# A nanobody against the thiamine biosynthesis protein ThiS

The starting design is a nanobody that lays its three CDR loops around a helix of ThiS from Eubacteriaceae, with framework residues extending the contact. All structures and binding outcomes here are computed predictions, not measurements.

Target sequence: MIVFNNKAFDFVENTTIAQFIELMKDQLIIENTALLITVNNQLISPSAIYTKIIYDGDIIKTRYLPMGG

Starting nanobody: EVQLAESGGGLVEPGGSLRLSCAASGRTDSINILGWGRQAPGKQRELVATISSSGRTVYVDSVKGRFTISRDNAKNTVYLQMNSLKPEDTAVYYCNALTLDDYGRSRNSWGQGTQVTVSS

The predicted pose of the binder on its target:
Amino acid sequence: MIVFNNKAFDFVENTTIAQFIELMKDQLIIENTALLITVNNQLISPSAIYTKIIYDGDIIKTRYLPMGG
Amino acid sequence: EVQLAESGGGLVEPGGSLRLSCAASGRTDSINILGWGRQAPGKQRELVATISSSGRTVYVDSVKGRFTISRDNAKNTVYLQMNSLKPEDTAVYYCNALTLDDYGRSRNSWGQGTQVTVSS
């Protein structure tokens, strides 16, 4: 089990952060927009989401990036 | 369960093109995200592109503008058109399906891979 934005989800083996984020967008759980992503309170660089794997017990949070001036 | 069969890999010169295909079979009615990953020798597998059930696409920065993912839902097939290939694109390419069933259970399936080699 993993925690995404304070909600529990099933853990899925061999899944990159990018795949999980796209699943959450496809399920309309988050908006399709630019995001800051943390895993276990550590900020994940935008390029790293394509290689870093989600592990069982991970706590993942996203924040929408503001477009204000 | 979903089975994935890749084809279309090969040897190509820099600047060349290849089109990869992946046929999905089995319980395909629950596939949410289709995609491609790749793994070069000595490197971690990298997600290259995804396409959602609604047709939304995402690409890793290194392939944007050169690679195009598409799907044919009638054939349960996903494609990766690879143009302007570079030696850095050399890798085994894996088809991927991420599924979520009506009970909230998720599965991530990867194919066996097809080799793409870009060399002069």

Numbering is sequential along each chain, not by an antibody scheme. CDR1 meets target Glu22, Leu23 and Asp26, CDR2 and the framework reach target Tyr50, and CDR3 covers target Asn14, Thr15 and Gln19. Every edit is to the binder and is dropped unless it improves on the running best.

## Valine in place of Ile33, tryptophan in place of Arg56

Ile33 rests against target Glu22, Leu23 and Asp26, while Arg56 forms a salt bridge with Glu22. The design comes out far behind in the prediction. It has no reliable pose, and the two edits cannot be judged separately.

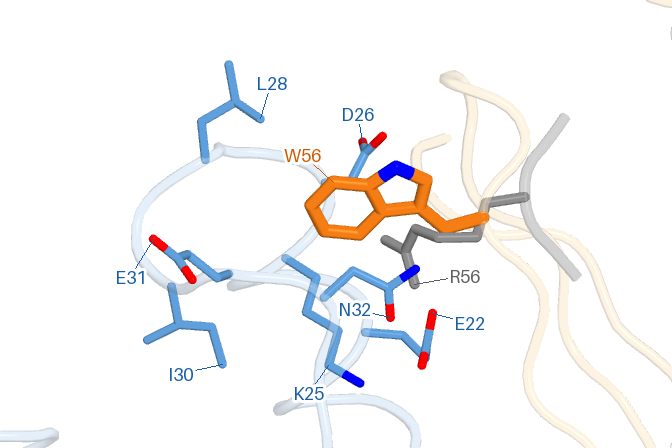
Tryptophan (orange) in place of Arg56 (gray), with target residues including Glu22, Lys25 and Asn32 in blue. The close-ups each come from a single predicted structure, whose polar contacts are dashed; the text follows the consensus of the predictions, so the two can differ.

## Threonine in place of Asn108

Asn108 in CDR3 hydrogen-bonds to target Thr15, Gln19 and the Asn14 backbone. Predicted affinity is lower with threonine. Of those bonds it keeps only the one to Thr15, a loss that apparently goes uncompensated in this loop.

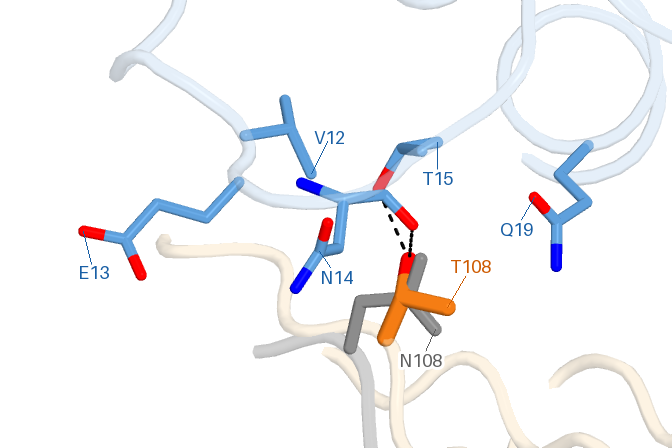
Threonine in place of Asn108, near target Asn14, Thr15 and Gln19.

## Asparagine in place of Thr50, lysine in place of Val58

In CDR2, Thr50 grazes target Glu22, and Val58 sits against Glu22 and Tyr50. The pair is predicted to destabilize the complex severely, leaving its arrangement uncertain. A charge beside the aromatic ring may be costly, but neither edit is tested alone.

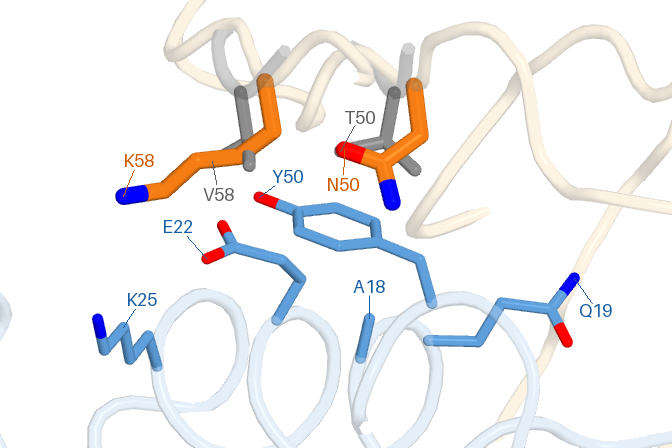
Lysine in place of Val58 and asparagine in place of Thr50, near target Glu22 and Tyr50.

## Threonine in place of Ile33

Ile33 lies on the target helix at Glu22, Leu23 and Asp26. The edit is predicted to weaken binding greatly. No dependable pose emerges, suggesting that threonine is too small or polar for this patch.

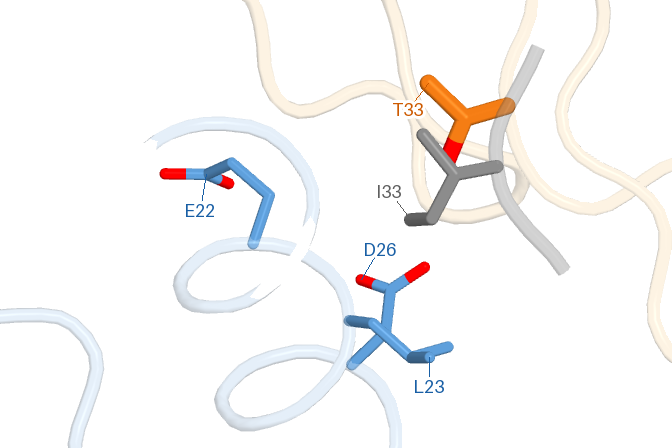
Threonine in place of Ile33, beside target Glu22, Leu23 and Asp26.

## Alanine in place of Asn32, phenylalanine in place of Val58

Binder Asn32 touches target Leu23 and hydrogen-bonds to Asp26, while Val58 meets target Glu22 and Tyr50. Predicted affinity is much lower, and the binder cannot be placed with confidence. A lost hydrogen bond, crowding by the ring, or both could be responsible.

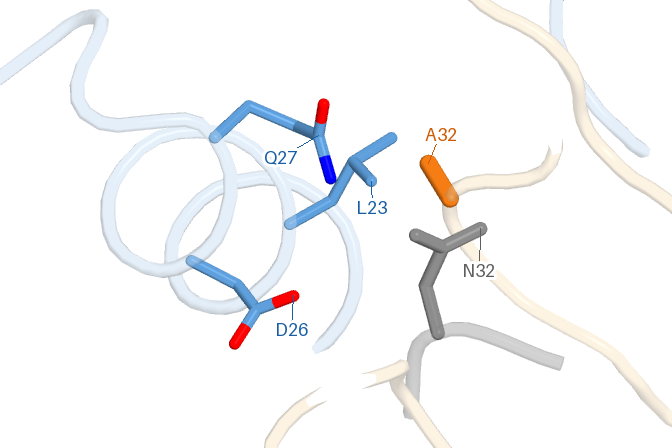
Alanine in place of binder Asn32, near target Leu23, Asp26 and Gln27.

## Alanine in place of Ser106, phenylalanine in place of Asn108

Ser106 skims target Val12 and Leu23, and Asn108 bonds to target Asn14, Thr15 and Gln19. This design falls far behind in the prediction. Its pose is unreliable, though phenylalanine's inability to make asparagine's side-chain hydrogen bonds is a plausible factor.

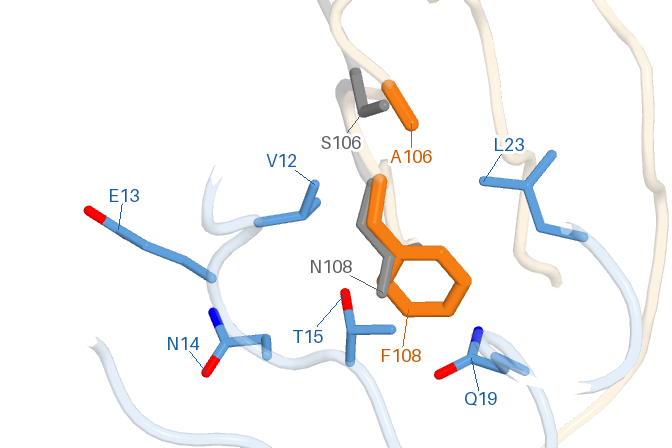
Phenylalanine in place of Asn108 and alanine in place of Ser106, laid onto the earlier pose near target Val12, Thr15 and Gln19.

## Isoleucine in place of Ser106

Ser106 in CDR3 only just reaches target Val12 and Leu23. The edit is predicted to strengthen binding, and this design becomes the running best. Isoleucine nestles among target Phe9, Val12, Phe20 and Leu23, probably burying a hydrophobic patch between strand and helix that serine leaves open.

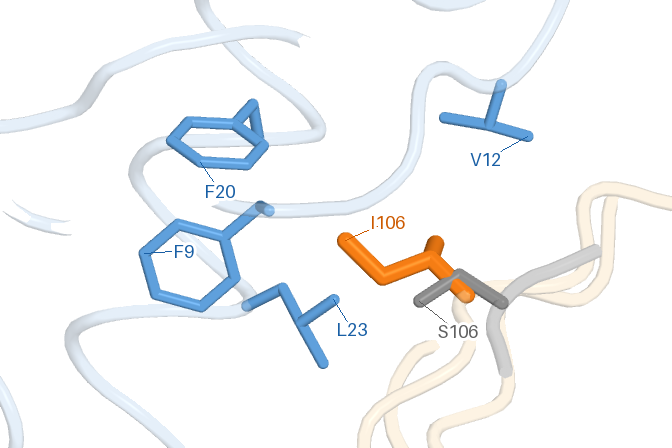
Isoleucine in place of Ser106, with target Phe9, Val12, Phe20 and Leu23.

## Serine in place of Asp29

Asp29 in CDR1 makes no consistent contact with the target. Predicted affinity is essentially unchanged. Serine makes none either, which likely explains the indifference.

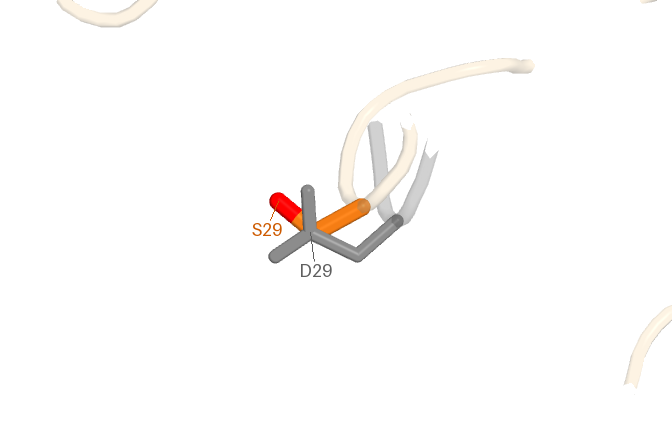
Serine in place of Asp29, with no target residue near enough to draw.

## Glutamate in place of Ser54, valine in place of Ile106

Ser54 brushes target Asp26, and Ile106 fills the hydrophobic patch. The design comes out about level in the prediction, so Ser54 and Ile106 stay. Glutamate finds no lasting partner. Valine loses target Phe9 but gains backbone hydrogen bonds with Phe11 and Glu13, perhaps an even trade.

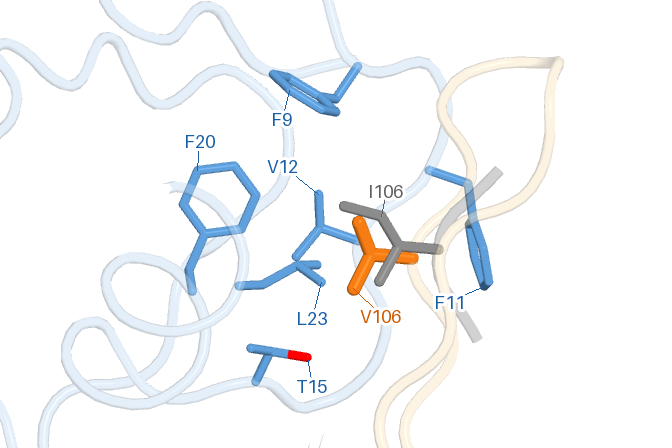
Valine in place of Ile106, near target Phe9, Phe11, Val12 and Phe20.

## Arginine in place of Asn32, isoleucine in place of Val58

Binder Asn32 contacts target Leu23 and Asp26, and Val58 contacts target Glu22 and Tyr50. Together the edits are predicted to stabilize the complex, and both join Ile106 in the running best. Arginine keeps Leu23 and forms a salt bridge with Asp26, while isoleucine offers valine's partners an extra carbon. Either could supply the gain.

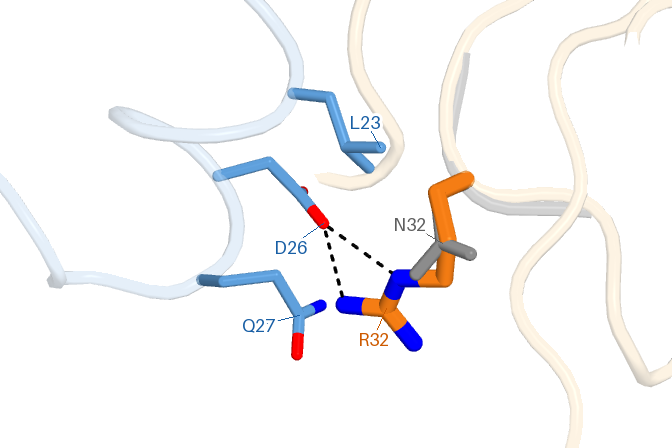
Arginine in place of binder Asn32, near target Leu23, Asp26 and Gln27.

## Lysine in place of both Arg32 and Arg56

These arginines pair with target Asp26 and Glu22, respectively. Predicted affinity is far lower with lysines. Lys32 loses Asp26, while Lys56 keeps its salt bridge but sits near the like charge of target Lys25. Positive charge alone seems insufficient, although the cost cannot be assigned to one edit.

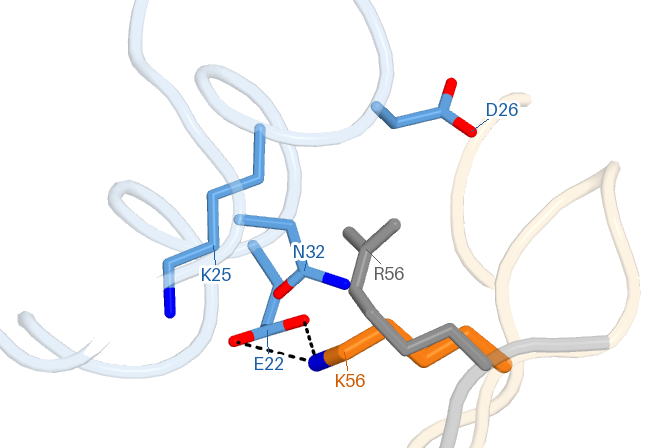
Lysine in place of Arg56, near target Glu22, Lys25 and Asn32.

## Isoleucine in place of Arg32

Arg32 lies against target Leu23 and pairs with Asp26. This edit is predicted to weaken binding. Isoleucine still touches both residues but cannot complement the acid's charge, a likely reason for the loss.

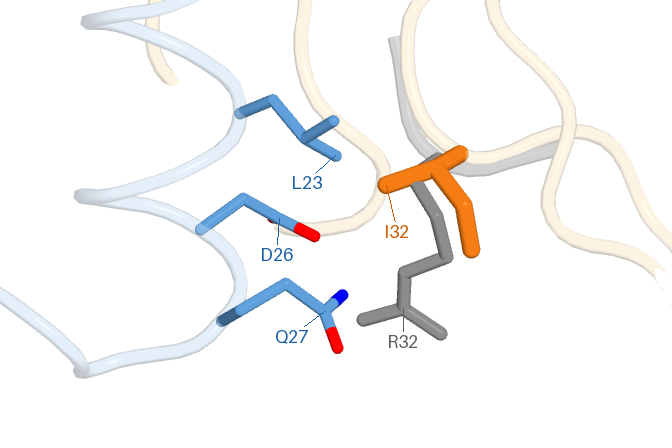
Isoleucine in place of Arg32, beside target Leu23 and Asp26.

## Glycine in place of Arg32

The arginine again starts against target Leu23 and Asp26. With glycine, the design comes out far behind in the prediction. Only faint contacts with target Asp26 and Gln27 remain here, and framework contacts with target Ala18 and Thr51 disappear. Uncovering Leu23 may explain why glycine costs more than isoleucine.

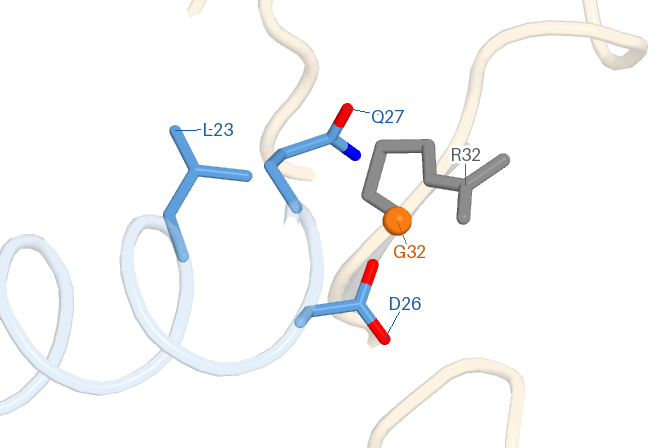
Glycine in place of Arg32, near target Leu23, Asp26 and Gln27.

## Isoleucine in place of Tyr59

Tyr59 in CDR2 hydrogen-bonds through its backbone to target Tyr50. The edit is predicted to destabilize the complex. That bond vanishes, as does binder Leu47's contact with target Ala18, so the tyrosine side chain may help position the nearby backbone.

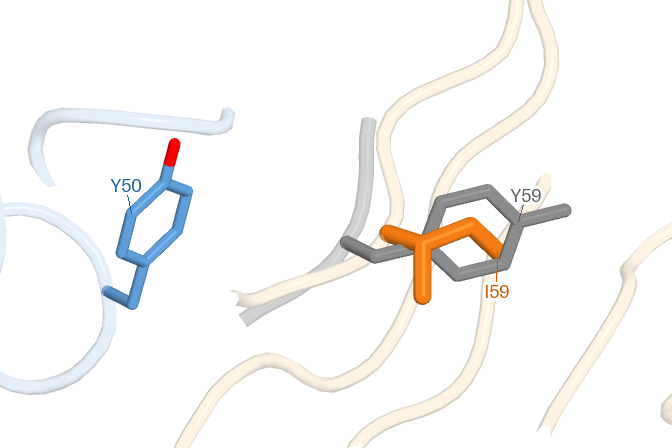
Isoleucine in place of Tyr59, near target Tyr50.

## Leucine in place of Arg56, phenylalanine in place of Leu98

Arg56 pairs with target Glu22 and touches target Lys25 and Asn32, while Leu98 in CDR3 covers target Gln19 and Leu23. Predicted affinity drops sharply. Phenylalanine adds target Thr15, and leucine retains the packing but loses the salt bridge. That loss is a likely contributor, though the bulkier ring may also matter.

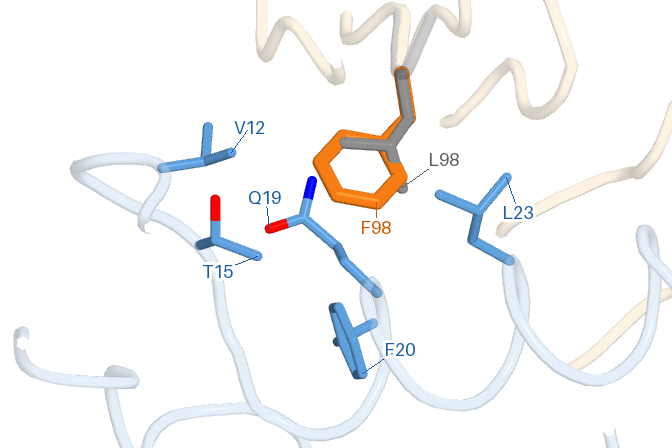
Phenylalanine in place of Leu98, near target Thr15, Gln19 and Leu23.

## Leucine in place of Asn108

In the running best, Asn108 hydrogen-bonds to target Thr15 and the Asn14 backbone. Leucine is predicted to weaken binding greatly. It touches target Glu13 and Thr15 without bonding, and several framework contacts go. Although Ile106 gains contacts, this site appears to need a polar group.

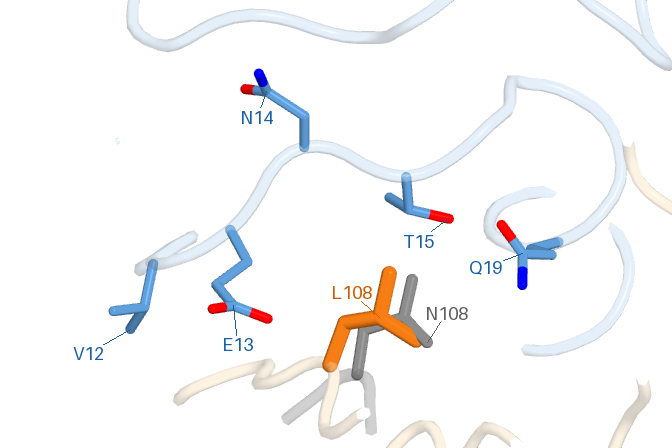
Leucine in place of Asn108, near target Glu13, Asn14 and Thr15.

## Threonine in place of Asn108, alongside Arg32, Ile58 and Ile106

Asn108 still bonds to target Asn14 and Thr15. Threonine now comes out ahead in the prediction and enters the running best. It bonds to Thr15 while its backbone bonds to target Glu13 and Asn14. Binder Arg107 gains a salt bridge with Glu13, though Arg32 loses its own with target Asp26.

The same edit falls behind in the starting design. Nearby Ile106 may now help threonine, which favors extended backbones, pair with the target strand, but Arg32 and Ile58 also differ.

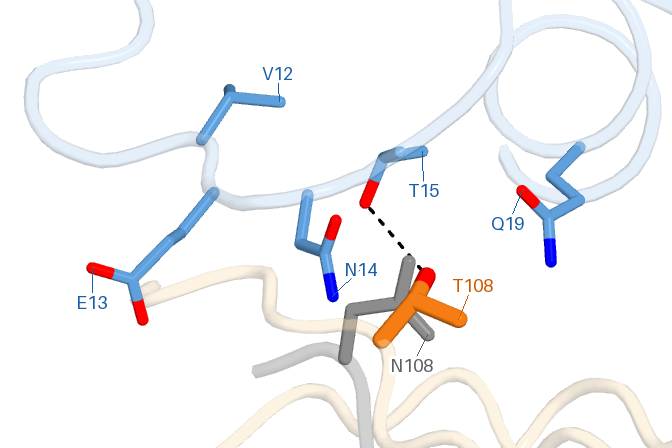
Threonine in place of Asn108, beside target Glu13, Asn14 and Thr15.

## The final design

The overall best carries arginine in place of Asn32, isoleucine in place of both Val58 and Ser106, and threonine in place of Asn108. Its predicted affinity is far higher than the starting design's, and its interface is modelled with confidence.

Final nanobody: EVQLAESGGGLVEPGGSLRLSCAASGRTDSIRILGWGRQAPGKQRELVATISSSGRTIYVDSVKGRFTISRDNAKNTVYLQMNSLKPEDTAVYYCNALTLDDYGRIRTSWGQGTQVTVSS

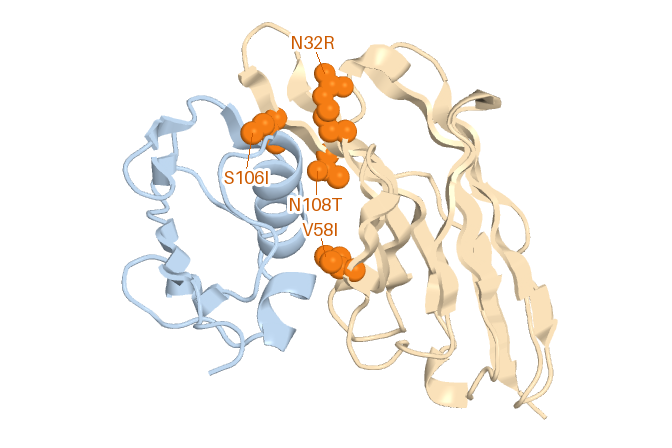
The final complex, with the target pale blue, the binder pale orange and side chains that differ from the start as orange spheres.

## What this target wants

In CDR3, the predictions favor a branched hydrophobic side chain at binder position 106, facing target Val12, Phe20 and Leu23. At 108 they favor a small hydrogen-bonding residue beside target Thr15, with the choice of asparagine or threonine depending on the surrounding sequence.

Along the target helix, they favor isoleucine at binder position 33 and arginine at 32, although the latter's salt bridge does not persist. Binder Arg56 pairs with target Glu22 and Leu98 covers target Gln19 and Leu23, and both look worth keeping, on the evidence of paired edits only. Binder Leu47, Ile58, Tyr59 and Val60 hold target Tyr50.

The predictions disfavor bulky nonpolar residues at 108, threonine at 33, glycine or isoleucine at 32, and isoleucine at 59. They also argue against exchanging both arginines for lysine and, less certainly, against lysine or phenylalanine at 58.